Student: The target is an MGMT family protein from Solirubrobacterales: MDPDRLRAVLDVIPAGCWMSYADVAVAAGREPVAARMLNQRLIRDPHPNAHRVLKSNGTVAPTALKDPEGVRSRLEAEGIVFEDGRAPQSARRRPAEAQAATGGETG

The starting binder is a nanobody: QLQLVESGGGLVQAGGSLRLSCTASGSTYDMGWFRQGPGKEREFVAYIDSGGSTTYYADSVKGRFTISRDNAKNTLYLQMNSLKSEDTAVYYCAADRDDSDIGLDVWGKGTRVTVSS

Structure prediction before any mutation:
């Protein structure tokens, strides 16, 4: 994954918003399966907004930045309210490549 | 030991339609479809998140293929319309069963789609 593209994607995630690992991978010019390497990359090459990357259902990944409780706390300080461990879909930002699933529902 | 079983492949004329299914033996997270054509590397086709609200497609299939899922049945679908000869491939279902940030790790054995001109 191109480090300059990844950094540019993370730079633009606003406070109080989040993206999924797959959303970030696609925004950085990769296929969604490239998300597998992303957490280890963010641990190795830290970014100030890396805590704004969650699993697609809005949960903090168990291995997130080796500090999932810290990730949750930082998001809460930015205005995310977790419900049953899930950040709201309304705060999720998706790249232009994303398509809504059939049925027209939004997150 | 999550298992994925694809079905719905077959022989179809160009311009035709097929619907592929993939039944998982248990709950899954994000899921996707991949394919491998004759003499080609495996390539991404379509991806759907765990809630089913967000999808991604390879450029070659946008507007023709639709990915969907029914979480109550643990089943993933691929509706393939306006099929072309270049869509001839073995189609694979893949799923993420891990709560970590690991991507699609579990794969089916594939179902064969042949598009004749």
């Amino acid at each position: 994954m191109d480090p300059d593209r990844l950094r540019a994607v993370l730079d633009v995630i606003p406070a109080g918003c989040w993206m999924s690992y797959a959303d970030v991978a696609v925004a950085a010019g990769r296929e969604p399966v490239a998300a597998r390497m992303l957490n280890q990359r963010l641990i190795r090459d830290p970014h100030p907004n890396a805590h704004r990357v969650l699993k697609s259902n809005g949960t903090v990944a168990p291995t997130a930045l080796k500090d999932p409780e810290g990730v949750r706390s930082r998001l809460e300080a930015e205005g995310i309210v977790f419900e049953d461990g899930r950040a709201p879909q309304s705060a999720r930002r998706r790249p232009a490549e994303a398509q809504a699933a059939t049925g027209g529902e939004t997150g | 030991q999550l298992q994925l079983v694809e079905s719905g492949g077959g022989l179809v004329q160009a311009g035709g339609s097929l619907r592929l299914s993939c039944t998982a033996s248990g709950s899954t997270y994000d899921m996707g479809w991949f394919r491998q054509g004759p003499g080609k590397e495996r390539e991404f086709v379509a991806y759907i998140d765990s809630g089913g609200s967000t999808t991604y497609y390879a450029d070659s299939v946008k507007g023709r293929f639709t990915i969907s899922r029914d979480n109550a049945k643990n089943t993933l679908y691929l509706q393939m319309n306006s099929l072309k000869s270049e869509d001839t491939a073995v189609y694979y279902c893949a799923a993420d069963r891990d709560d970590s940030d690991i991507g699609l790790d579990v794969w089916g054995k594939g179902t064969r789609v042949t598009v004749s001109s």

Where do they meet?

Tutor: The site includes a helical surface of the target, from Tyr21 to Asn39, and loops bearing Lys55, Ser56, Asn57, Ala61, Arg92 and Arg94. Numbering runs sequentially along each chain, with no antibody scheme. Every structure and effect here comes from computer prediction, and none is measured in a lab.

Student: Take the starting binder as the working design. What happens with phenylalanine in place of Tyr56 and leucine in place of Gly103?

Tutor: The modelled interaction gets much weaker. Binder Tyr56 hydrogen-bonds to target Asp23 and rests against Val26, Pro32 and Pro95, while binder Gly103 only grazes target Arg36. The mutant cannot be placed reliably on the target. Losing the hydroxyl or crowding the glycine's space could each be responsible.

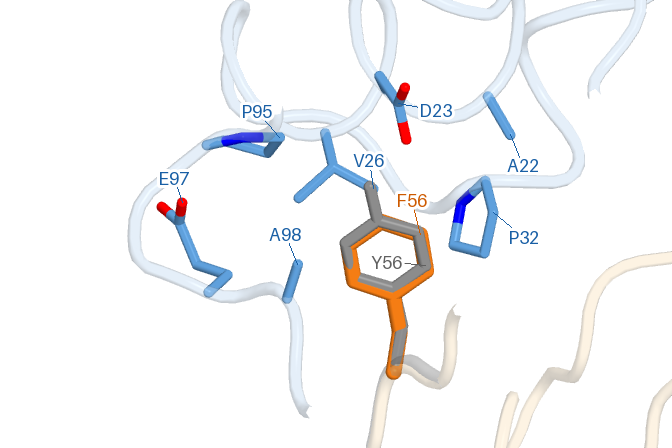
Phenylalanine in place of Tyr56 is overlaid on the earlier pose, with the old side chain gray, the new one orange and target residues, including Asp23, Val26 and Pro32, blue. The close-ups each come from a single predicted structure, whose polar contacts are dashed; the description keeps to bonds found in a majority of the models.

Student: What about lysine in place of Tyr29 and isoleucine in place of Leu104?

Tutor: That pair is predicted to be very damaging. Tyr29 lies against target Lys55 and Asn57, Leu104 has no lasting partner, and the mutant finds no clear binding position. A lysine beside target Lys55 may be repelled, though that swap is not isolated.

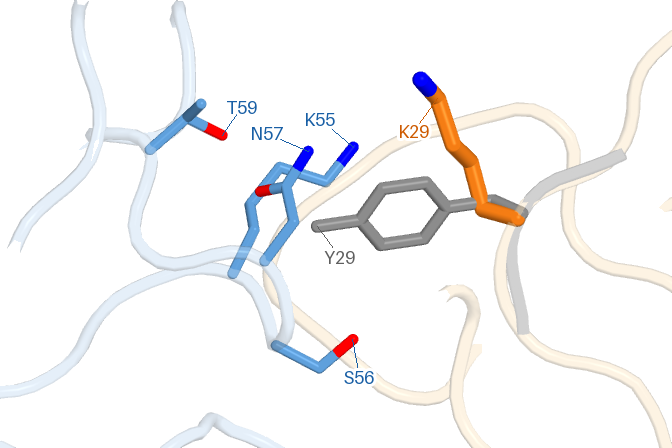
Lysine in place of Tyr29 is overlaid on the earlier pose beside target Lys55 and Asn57.

Student: And aspartate in place of Ser53, with glutamate in place of Asp99?

Tutor: The modelled interaction weakens sharply. Ser53 shares a backbone hydrogen bond with target Ala101, and Asp99 just brushes target Pro62. The mutant's placement is too uncertain to show which swap matters.

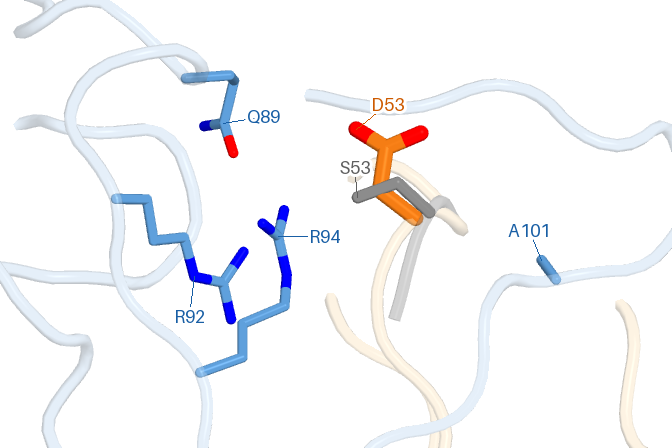
Aspartate in place of Ser53 is overlaid on the earlier pose near target Arg92, Arg94 and Ala101.

Student: How about aspartate in place of Tyr29 and isoleucine in place of Thr54?

Tutor: These are predicted to be tolerated, with little net change. Asp29 trades the tyrosine's contact with target Lys55 for hydrogen bonds to Ser56 and Asn57. Ile54 lacks the threonine's hydrogen bond to target Arg94. The binder shifts, bringing its Ile102 against target Ala61 but losing backbone bonds to target Gln99 and Ala101. Gains and losses seem to cancel, and neither swap is kept.

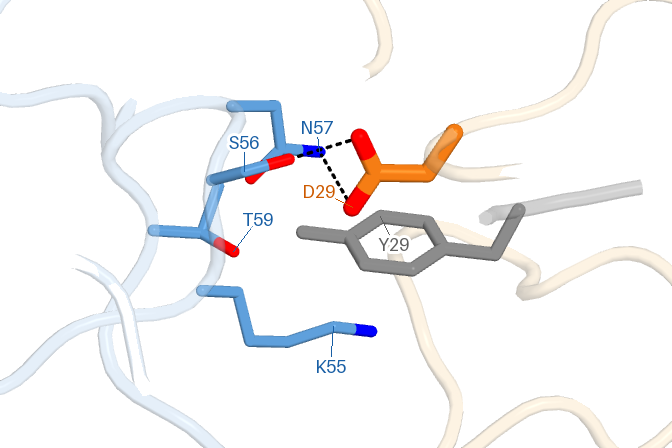
Aspartate in place of Tyr29 appears with target Lys55, Ser56 and Asn57.

Student: What of tryptophan in place of Thr55 and valine in place of Tyr56?

Tutor: The predicted damage is large. Thr55 hydrogen-bonds to the backbone of target Gln99, and Tyr56 spans the patch around target Val26 and Pro32. No dependable complex emerges for the mutant. Valine may be too short, tryptophan too bulky, or both.

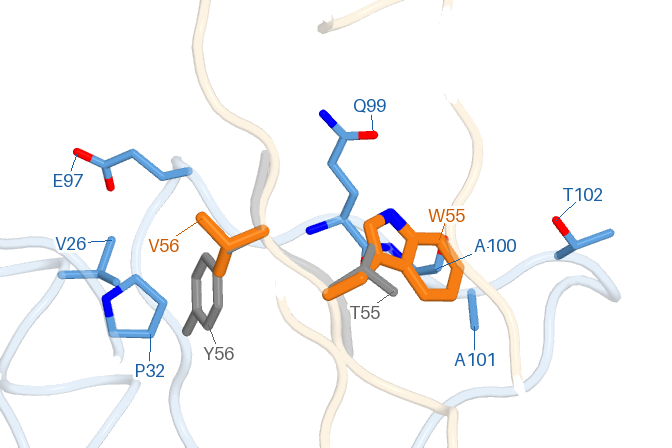
Valine in place of Tyr56 and tryptophan in place of Thr55 are overlaid on the earlier pose near target Val26, Pro32 and Gln99.

Student: What does serine in place of Asp30 do?

Tutor: It makes the modelled interaction far weaker. Asp30 hydrogen-bonds to target Ser56, and without it the binder has no settled position. Serine can hydrogen-bond too, so the aspartate's reach or charge probably matters.

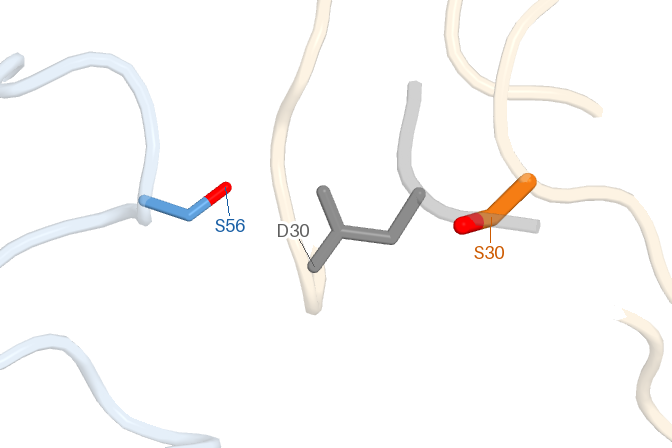
Serine in place of Asp30 appears beside target Ser56.

Student: And isoleucine in place of Tyr56?

Tutor: This is predicted to be highly damaging, leaving no trustworthy arrangement. Isoleucine is hydrophobic, but offers neither a flat ring for target Val26 and Pro32 nor a hydroxyl for Asp23. Every mutant lacking Tyr56 fares badly, and here that swap alone is enough.

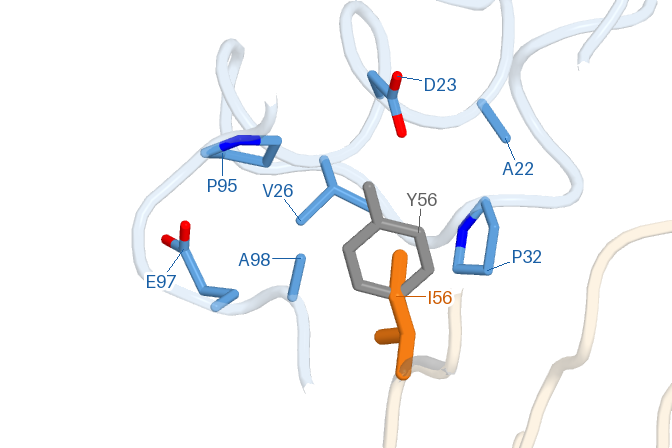
Isoleucine in place of Tyr56 is overlaid on the earlier pose among target Asp23, Val26 and Pro32.

Student: What happens with phenylalanine in place of Asp101?

Tutor: The modelled interaction gets stronger, and this mutant becomes the working design. The aspartate's hydrogen bond to target Asn39 gives way to one from the Phe101 backbone to target Lys55. Binder Ile102 leaves target Arg36 and now lies against Tyr21 and Ala61. A backbone bond needs no ring, so the swap may work by reseating this binder loop.

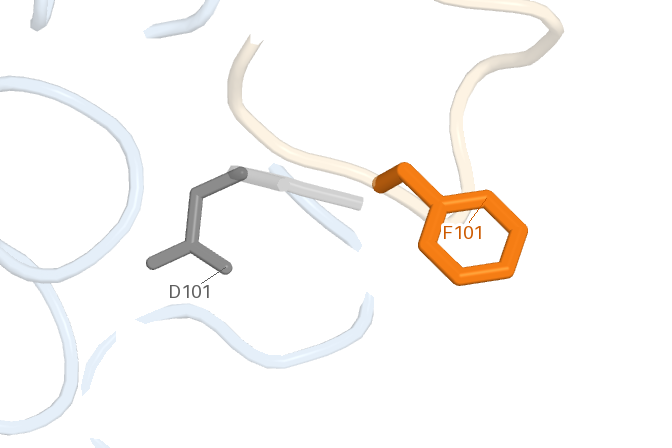
Phenylalanine in place of Asp101 is shown with the old binder overlaid on the new pose and no target residue close enough to draw.

Student: On that design, what about aspartate in place of Ser53 by itself?

Tutor: It is predicted to be severely damaging. The serine's backbone bond to target Ala101 disappears, and Asp53 only skims target Arg94, forming no salt bridge. An opposite charge nearby does not guarantee a useful pairing.

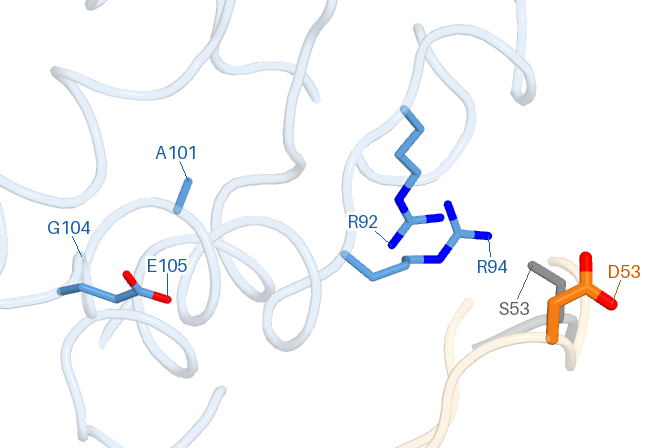
Aspartate in place of Ser53 appears with target Arg94, Ala101 and Glu105.

Student: And serine in place of Ile102, with aspartate in place of Gly103?

Tutor: The modelled interaction becomes much weaker. Asp103 gains a salt bridge to target Arg36, but Ser102 makes only glancing contacts where isoleucine fits against target Tyr21 and Ala61. The binder also moves, losing a hydrogen bond from its Ser50 to target Ser56. The new charge pair apparently cannot repay those losses.

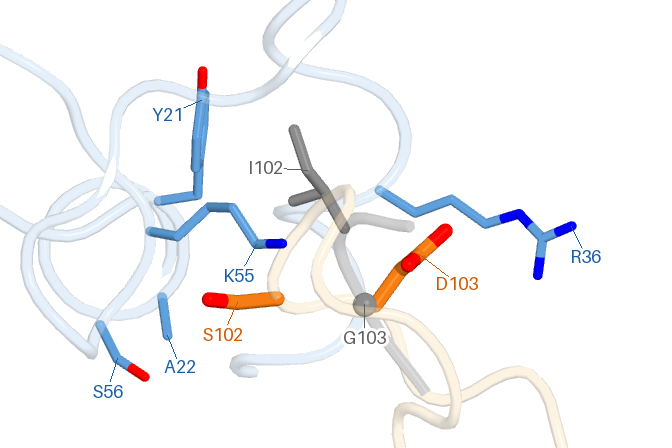
Serine in place of Ile102 and aspartate in place of Gly103 appear near target Tyr21 and Arg36, with the old binder overlaid on the new pose.

Student: How do asparagine in place of Ser50 and serine in place of Asp99 fare?

Tutor: Together they are predicted to be damaging, though less drastically. Asn50 loses the serine's hydrogen bonds to target Ser56. In the working design, Asp99 forms a salt bridge with target Lys55 and a hydrogen bond to Thr59; Ser99 retains only a backbone bond to Lys55. Either loss could account for the decline.

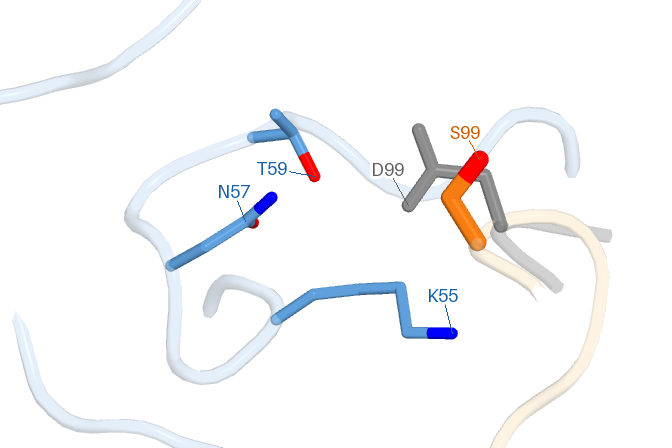
Serine in place of Asp99 appears with target Lys55, Asn57 and Thr59.

Student: What about serine in place of Thr54?

Tutor: The modelled interaction gets far weaker. Serine keeps the hydrogen bond to target Arg94 but loses the close packing against it, while binder Tyr29 and Asp49 gain contacts. A branched side chain may matter, which would fit the tolerated mutant carrying isoleucine here, but the contacts hardly explain so large a drop.

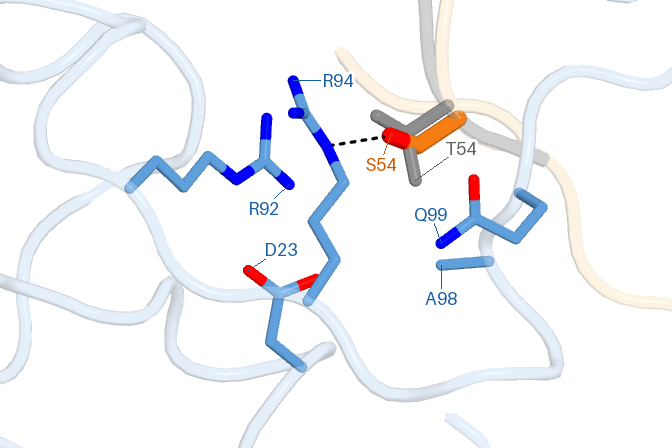
Serine in place of Thr54 appears with target Asp23, Arg92 and Arg94.

Student: And alanine in place of Ser50?

Tutor: That swap is predicted to be very damaging. Removing the hydroxyl costs both the side-chain and backbone bonds to target Ser56. The binder shifts, and its residues 53 to 55 lose contacts with target Arg94, Gln99 and Ala101. Ser50 seems to hold that stretch in position.

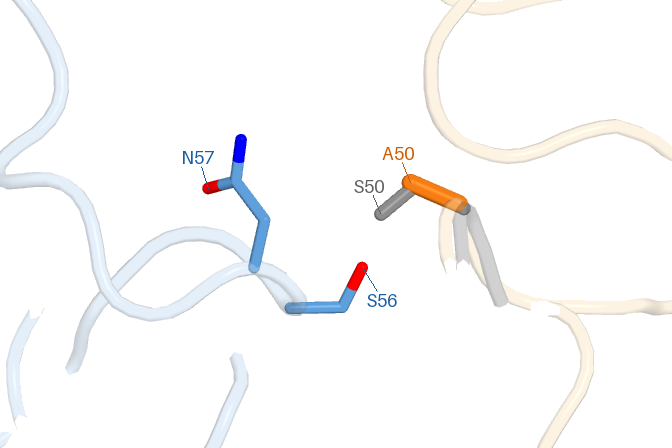
Alanine in place of Ser50 appears beside target Ser56 and Asn57.

Student: What comes of arginine in place of Tyr47 and lysine in place of Gly51?

Tutor: A much weaker modelled interaction, with no well-defined complex. Tyr47 covers target Ala22 and Pro32, while Gly51 has only faint contact with target Glu105 and Thr106. Arginine may suit that nonpolar patch poorly, or lysine may strain the binder's turn.

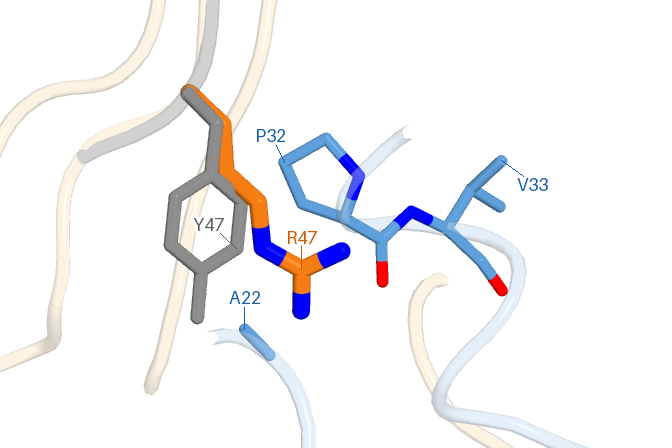
Arginine in place of Tyr47 is overlaid on the earlier pose near target Ala22, Pro32 and Val33.

Student: How about valine in place of Ser50 and serine in place of Thr55?

Tutor: Heavy damage is predicted, and the mutant's position is unresolved. Valine has no hydroxyl to offer target Ser56, which fits the alanine result. Thr55 bonds to target Gln99 and leans on Ala101, so changing it may contribute.

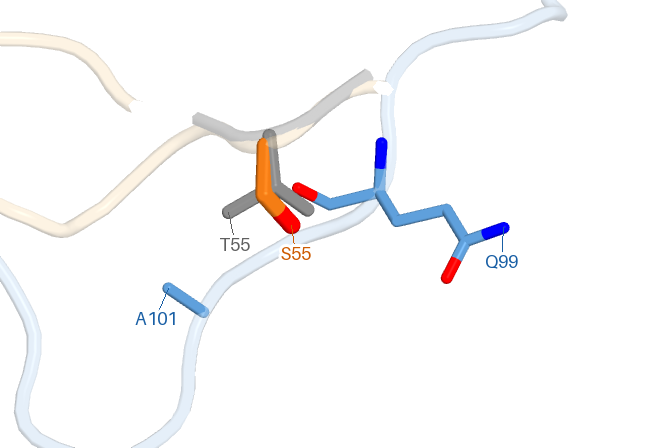
Serine in place of Thr55 is overlaid on the earlier pose beside target Gln99 and Ala101.

Student: What does glutamate in place of Asp98 do?

Tutor: It greatly weakens the modelled interaction. Asp98 bonds to target Lys55 through its backbone, so that contact does not explain why the mutant lacks a reliable placement. The charge is unchanged; perhaps the extra length disturbs the binder loop.

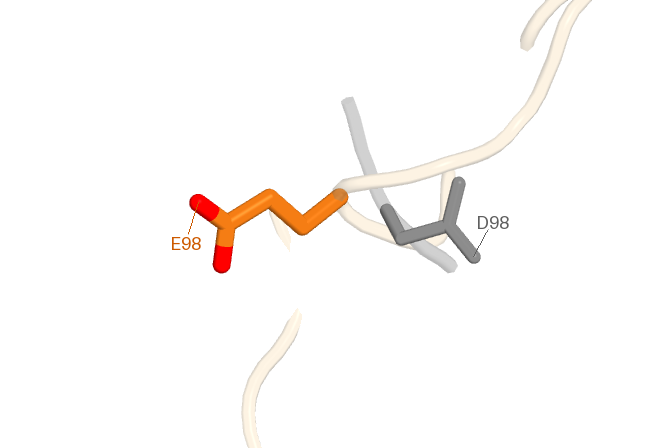
Glutamate in place of Asp98 is overlaid on the earlier pose, with no target residue close enough to draw.

Student: And alanine in place of Ser50 together with aspartate in place of Ser53?

Tutor: The combination is predicted to be strongly damaging, as each swap is alone. The serines bond to target Ser56 and Ala101 respectively, and without them no convincing complex forms in the model.

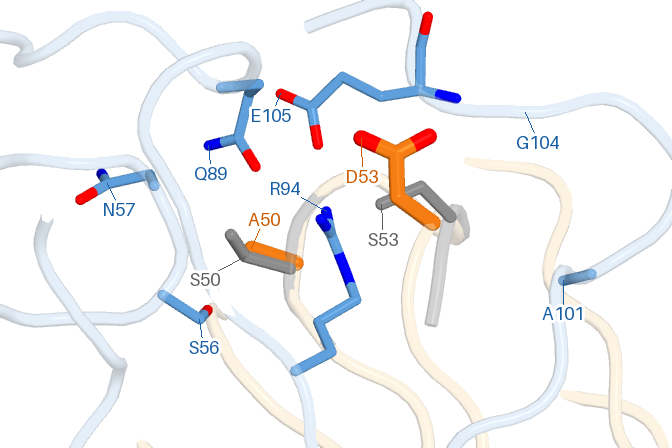
Aspartate in place of Ser53 and alanine in place of Ser50 are overlaid on the earlier pose near target Ser56, Arg94 and Ala101.

Student: What about asparagine in place of Tyr29 and proline in place of Ile102?

Tutor: This pair is predicted to be advantageous, and both swaps enter the working design. Position 29 makes only light contact before and after. Pro102 keeps the isoleucine's contact with target Tyr21 and exchanges Ala61 for Lys55. Binder Phe101 now settles against target Arg36, and binder Ser50 and Ser53 gain hydrogen bonds to the target's Asn57 backbone and Arg94 respectively, although binder Thr54 and Thr55 lose some packing. Proline may stiffen the loop in a useful shape, but neither swap can be credited alone.

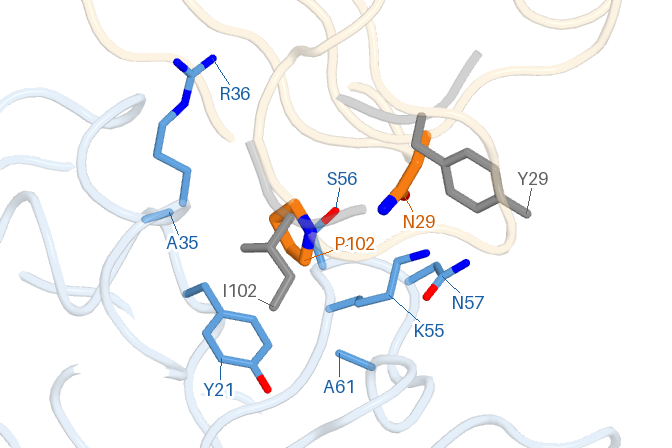
Proline in place of Ile102 and asparagine in place of Tyr29 appear with target Tyr21, Arg36, Lys55 and Asn57.

Student: Which design comes out best overall?

Tutor: The one carrying Asn29, Phe101 and Pro102, whose modelled interaction is far stronger than the starting binder's and whose interface is confidently predicted: QLQLVESGGGLVQAGGSLRLSCTASGSTNDMGWFRQGPGKEREFVAYIDSGGSTTYYADSVKGRFTISRDNAKNTLYLQMNSLKSEDTAVYYCAADRDDSFPGLDVWGKGTRVTVSS

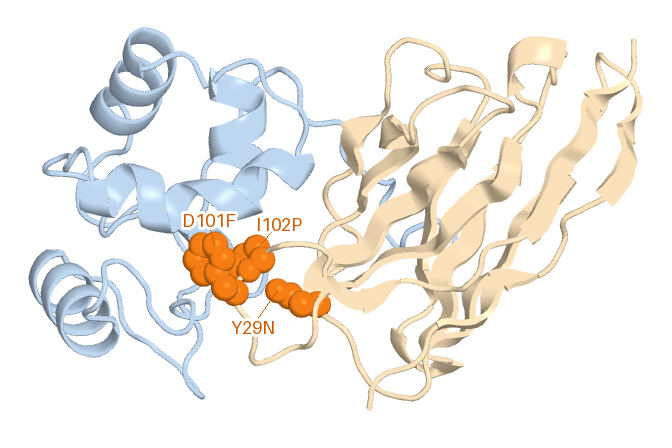
The whole final complex shows the target in pale blue, the binder in pale orange and the side chains that differ from the start as orange spheres.

Student: So what does this target want from a binder?

Tutor: The predictions favor aromatic rings over the target's helical surface: binder Phe34 on Val33, Phe44 and Tyr47 around Pro32, and Tyr56 on Val26 and Pro32 with its hydroxyl reaching Asp23. They also favor nonpolar residues at binder positions 101 and 102, with phenylalanine against target Tyr21, Arg36, Asn39 and Ala61, and proline against Tyr21 and Lys55.

At the target's loops, they favor short polar side chains of just the right shape. Binder Asp30 and Ser50 hold target Ser56, Asp49 pairs with target Arg92, Ser53 and Thr54 bond to target Arg94, and the backbones of Asp98 and Ser100 engage target Lys55.

They disfavor replacing the binder's Tyr56, removing its Ser50 hydroxyl or putting aspartate at 53. Even modest swaps, such as serine at 30 or 54 and glutamate at 98, are predicted to be very damaging.